How can a small helical protein hold on to a surface that mixes alanines and leucines with a tyrosine, serines and acidic side chains? Burying the nonpolar groups can drive binding, but any polar group that loses its water needs a new partner. That is the problem posed by this largely helical site on a type IV Mrr restriction endonuclease domain-containing protein from Halolamina.

Target sequence: MKTNINGRFAHLDPDEFTRLVAQTWRAYGWEVVDAAPAECPDGIGDVTAPIDDGSALLVRSARPRVVLTVPGESQLSAATLLAVLSEVETPSDLLVAAAAGYETGALSVADAYGVELVEPSAIQRLRESTTAGKRPEA

The starting design, a 66-residue minibinder: SRELREIIEQLRDIRARMKDELKREVVQAGIDLAEDALAHGSPRNERRIKMLRSFLERAEAEVAAQ

All structures and binding effects here are inferred by computation, not observed in experiments. Each round makes substitutions in the reference, the best design so far, and is judged against it.

Round 1. Leu33, in the binder's second helix, packs against target Leu82 and Ala83. What's the likely effect of changing leucine 33 to histidine?

Result: Likely a loss in binding. No reliable pose emerges. Histidine's ring nitrogens need hydrogen-bond partners, which these nonpolar side chains probably cannot supply.

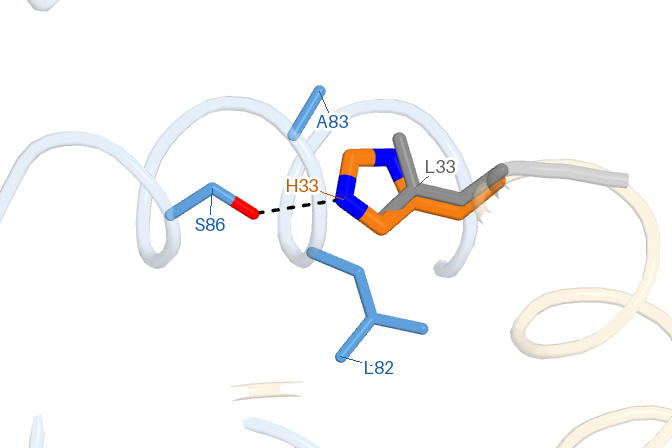
Leucine 33 to histidine near target Leu82, Ala83 and Ser86, with the old side chain gray, the new one orange and target residues blue. Throughout, dashed lines are the polar contacts of just the one model drawn; the text goes by what most predictions agree on, which may be fewer bonds.

Round 2. Binder Ala29, on the same helix, rests on target Ala78 and Ala79. Would you expect alanine 29 to tyrosine to destabilise the complex?

Result: Yes, the complex is likely much destabilised, and the binder's placement becomes uncertain. Where alanines meet, backbones lie close, probably too close to admit a ring.

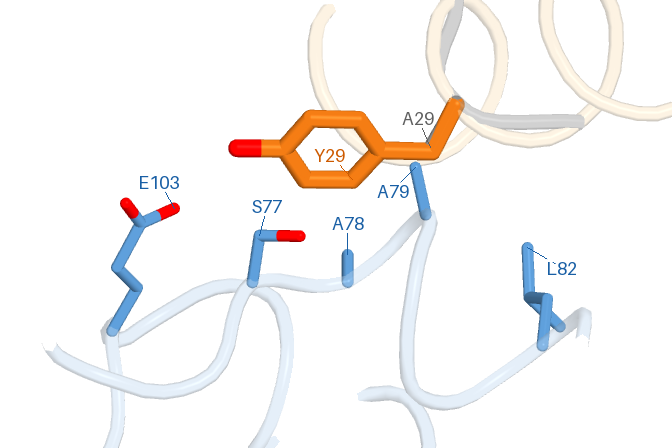
Alanine 29 to tyrosine, overlaid on the earlier pose, near target Ala78, Ala79 and Leu82.

Round 3. Phe55, in the binder's third helix, packs on target Leu82 and makes a backbone hydrogen bond with target Tyr113. Does phenylalanine 55 to asparagine, together with alanine 29 to tyrosine, disrupt association?

Result: Yes, association is predicted to be badly disrupted, with no dependable pose. Tyr29 alone already does this, so the asparagine's effect cannot be read.

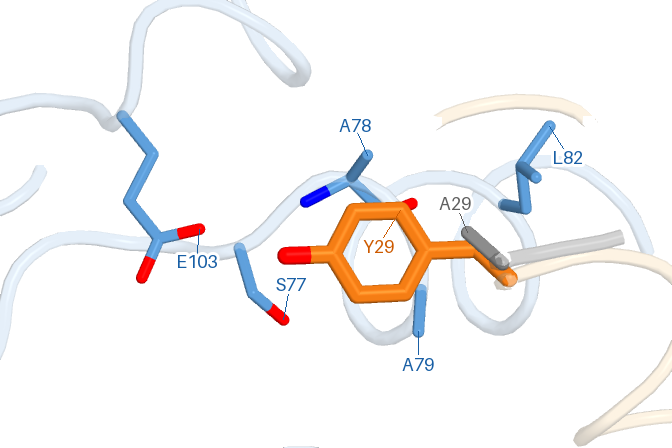
Alanine 29 to tyrosine from this pair, overlaid on the earlier pose, near target Ala78, Ala79 and Leu82.

Round 4. Binder Met51, in the third helix, touches target Leu82 and Ser86, while Leu33 covers target Leu82 and Ala83. With leucine 33 to isoleucine and methionine 51 to asparagine, would predicted binding be weaker or stronger?

Result: Much weaker, most likely. The model settles on no clear arrangement. Short, polar asparagine may leave target Leu82 poorly covered, and isoleucine's branch may fit awkwardly; either could be responsible.

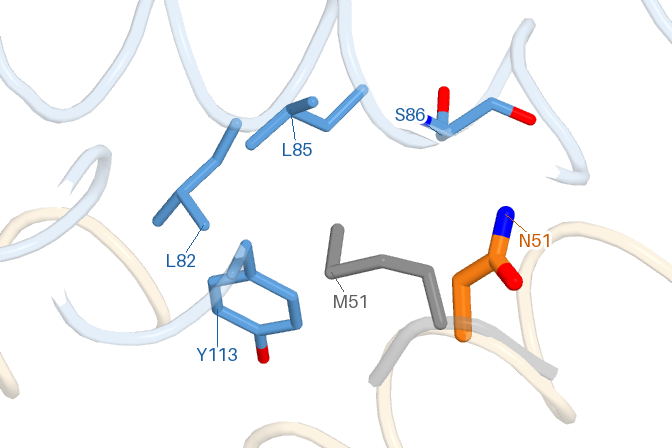
Methionine 51 to asparagine, overlaid on the earlier pose, near target Leu82, Leu85, Ser86 and Tyr113.

Round 5. Binder Arg44, in the third helix, forms a salt bridge with target Glu87. Does arginine 44 to lysine, with leucine 33 to lysine at the Leu82 and Ala83 contact, compromise recognition of the target?

Result: Yes, predicted recognition is severely compromised, and no trustworthy pose remains. Lys44 preserves a charge, whereas Lys33 brings one to a nonpolar patch. That makes Lys33 the likelier cause, though it is not tested alone.

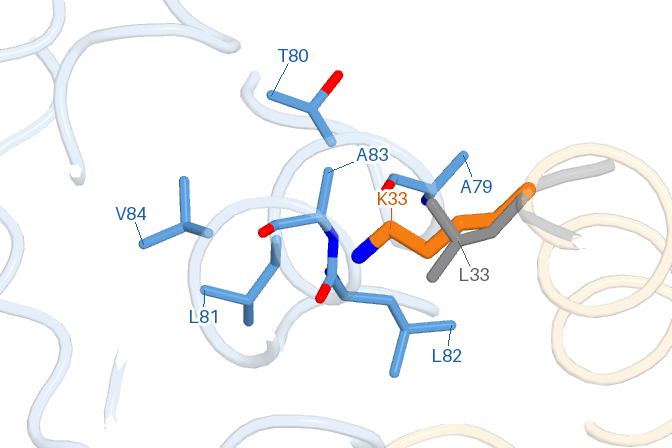
Leucine 33 to lysine, overlaid on the earlier pose, near target Ala79, Leu82 and Ala83.

Round 6. Binder Arg48, in the third helix, only grazes target Ser86. Is the predicted effect of arginine 48 to glutamine on affinity positive, negative or null?

Result: About null, by prediction. Gln48 packs on target Ser86. Target Glu87 loses its salt bridge to binder Arg44 but gains hydrogen bonds from binder Asn45 and, at its backbone, from Arg47. These exchanges may cancel out.

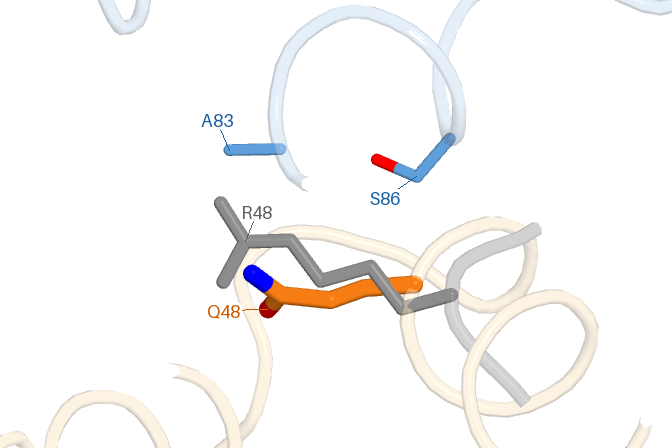
Arginine 48 to glutamine near target Ala83 and Ser86.

Round 7. Binder Arg44 and Arg47, a helical turn apart, both form salt bridges with target Glu87. What's the likely effect of arginine 44 to tyrosine plus arginine 47 to histidine?

Result: Likely a loss in binding, with no well-defined pose. Neither replacement is reliably positive, so the glutamate presumably loses its charge pairing.

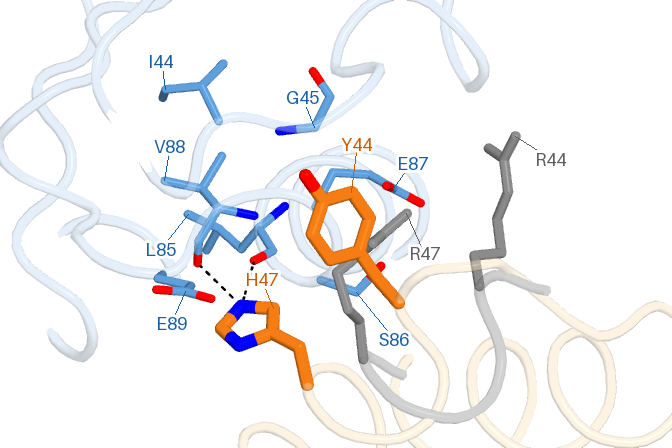
Arginine 44 to tyrosine and arginine 47 to histidine near target Ser86, Glu87 and Glu89.

Round 8. Further along the binder's third helix, Ser54 brushes target Tyr113 and Arg58 packs against it. Would you expect serine 54 to glutamine with arginine 58 to histidine to destabilise the complex?

Result: Yes, the complex is likely destabilised, and its geometry is left in doubt. Histidine may lack arginine's reach, or glutamine may crowd the tyrosine.

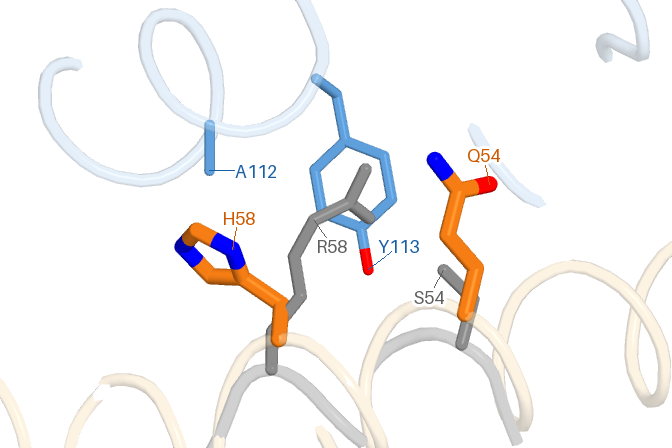
Serine 54 to glutamine and arginine 58 to histidine near target Ala112 and Tyr113.

Round 9. Does arginine 58 to lysine, at the binder's contact with target Tyr113, disrupt association?

Result: No, predicted association is essentially unaffected. Lys58 still packs on the tyrosine, and binder Arg47 gains a hydrogen bond to the backbone of target Glu87. Either long, positive side chain seems to serve.

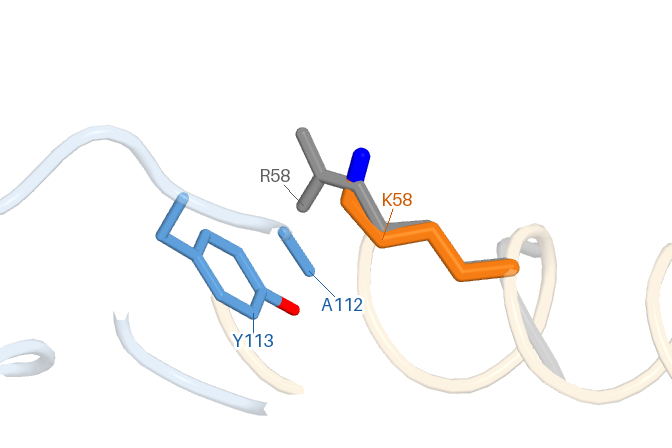
Arginine 58 to lysine near target Ala112 and Tyr113.

Round 10. Binder Arg47 pairs with target Glu87. Would the arginine 47 to tyrosine variant be predicted to bind weaker or stronger than the reference?

Result: Weaker, most likely, with no convincing pose. Arg44 is still present, which suggests it cannot make up for the charge lost at 47.

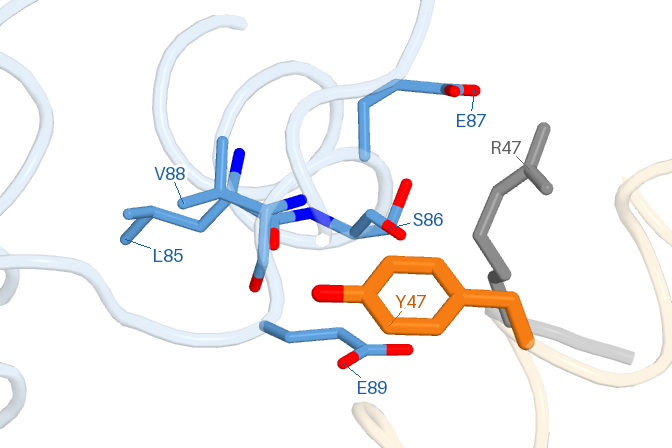
Arginine 47 to tyrosine, overlaid on the earlier pose, near target Ser86, Glu87 and Glu89.

Round 11. Binder Arg48 skims target Ser86, while Phe55 contacts target Leu82 and Tyr113. Does arginine 48 to glutamate with phenylalanine 55 to tyrosine compromise recognition?

Result: Yes, recognition is predicted to suffer greatly, and the binder cannot be placed with confidence. The acidic target may repel Glu48, or the added hydroxyl may be buried without a partner. The two cannot be separated.

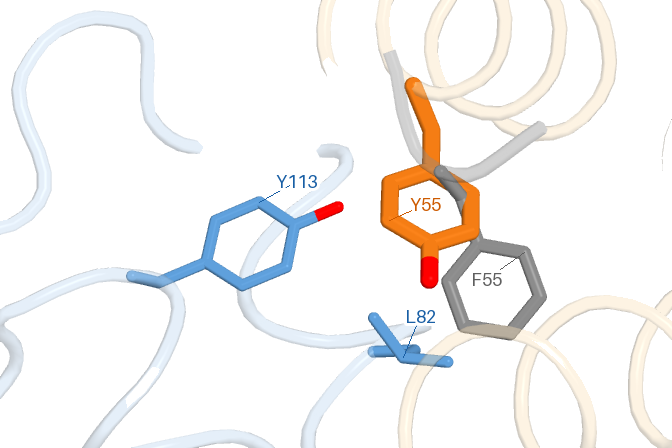
Phenylalanine 55 to tyrosine near target Leu82 and Tyr113.

Round 12. Binder Met51 lies against target Leu82 and Ser86. Is the computed effect of methionine 51 to phenylalanine on affinity positive, negative or null?

Result: Strongly positive, by prediction, and this variant becomes the reference. Phe51 keeps those contacts and adds target Leu85 and Tyr113. Binder Val26 now packs on target Val109, and Arg47 on target Ser86. The broad, rigid ring probably fills a hollow that methionine only partly occupies.

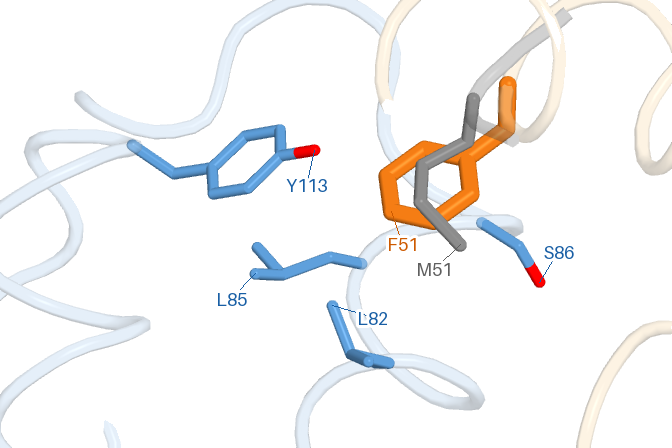
Methionine 51 to phenylalanine near target Leu82, Leu85, Ser86 and Tyr113.

Round 13. Binder His40, in the second helix, has no consistent contact with the target. What's the likely effect of histidine 40 to aspartate?

Result: Likely no real change, so the reference stands. Asp40 makes no lasting contact either, and its charge is probably too remote to matter.

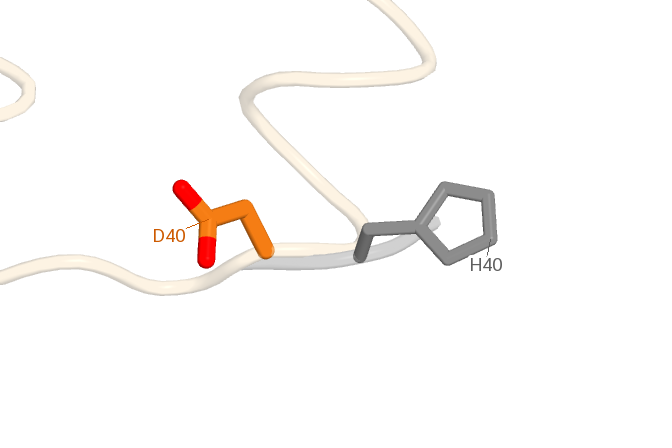
Histidine 40 to aspartate, with no target residue near enough to draw.

Round 14. In the current reference, binder Phe55 packs on target Leu82. Would you expect phenylalanine 55 to valine to destabilise the complex?

Result: Yes, the complex is likely destabilised. Val55 loses that contact and only brushes target Tyr113. Binder Ala29 gains target Leu82, but binder Leu22 leaves target Thr104. Valine seems too short to replace the ring.

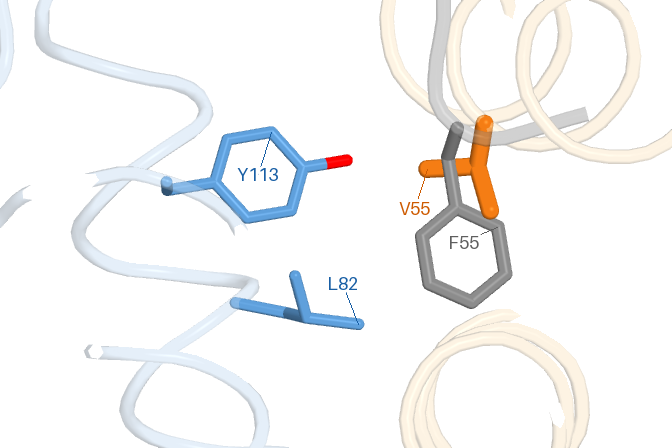
Phenylalanine 55 to valine near target Leu82 and Tyr113.

Round 15. Binder Leu33 still covers target Leu82 and Ala83. Does leucine 33 to glutamate disrupt association?

Result: Yes, modelled association is severely disrupted. The binder adopts a different pose, with Glu33 against target Trp30 and hydrogen-bonded to the backbone of target Ala62. Burying a charge on the original patch is probably too costly.

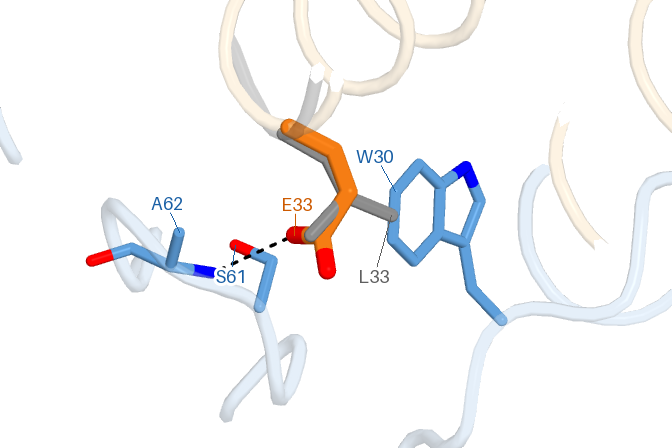
Leucine 33 to glutamate, with the old binder overlaid on the new pose, near target Trp30, Ser61 and Ala62.

Round 16. Binder Arg58 now hydrogen-bonds to the backbone of target Ala112 as well as packing on Tyr113. Would the arginine 58 to phenylalanine variant be expected to bind weaker or stronger?

Result: Much weaker, most likely, and no secure pose is found. Phenylalanine cannot donate that hydrogen bond, and it lacks the flexibility and charge that arginine and lysine share, any of which may matter.

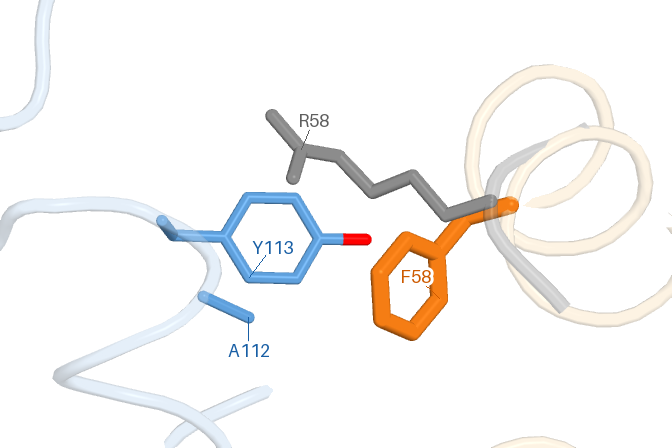
Arginine 58 to phenylalanine near target Ala112 and Tyr113.

Round 17. Binder Ala29 sits on target Ala78 and Ala79, a turn from Leu33 on target Leu82 and Ala83. Does alanine 29 to glycine with leucine 33 to phenylalanine compromise recognition?

Result: No, predicted recognition improves greatly, and this variant becomes the reference. Phe33 spreads over target Ala79, Leu82, Ala83 and Ser86, while Gly29 just skims target Ala78, Ala79 and Leu82. Glycine may make room for the ring's wider nonpolar contact, but the credit belongs to the pair.

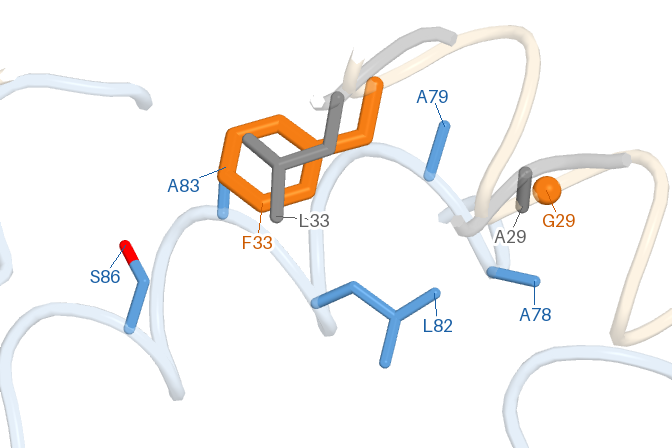
Alanine 29 to glycine and leucine 33 to phenylalanine near target Ala78, Ala79, Leu82, Ala83 and Ser86.

The best design overall carries Gly29, Phe33 and Phe51. Its interface is confidently modelled, and it is predicted to bind far better than the start.

Its sequence: SRELREIIEQLRDIRARMKDELKREVVQGGIDFAEDALAHGSPRNERRIKFLRSFLERAEAEVAAQ

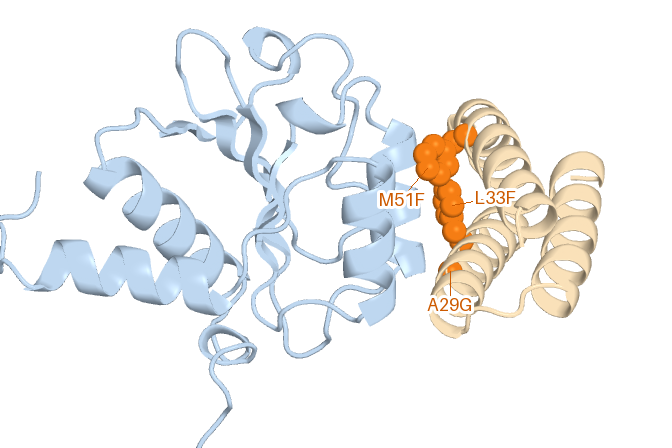
The final complex, with the target pale blue, the binder pale orange and side chains that differ from the start as orange spheres.

What does this target want from a binder? The predictions favor a nonpolar core around target Leu82, with phenylalanines at binder positions 33, 51 and 55 and a very small residue at 29. Binder Leu22 and Val26 extend the packing to target Thr104, Ser108 and Val109, though neither is varied here.

At the edges, the predictions favor long, positive side chains. Binder Arg47 pairs with target Glu87, supported by Arg44, which also reaches target Asp46. Arginine at 58 lies against target Tyr113, where lysine does about as well in the starting design. Aspartate at 40 and glutamine at 48 appear tolerated. The changes to avoid are polar or charged residues at 33, bulk at 29, a short side chain at 55, and aromatic rings in place of the arginines at 47 and 58.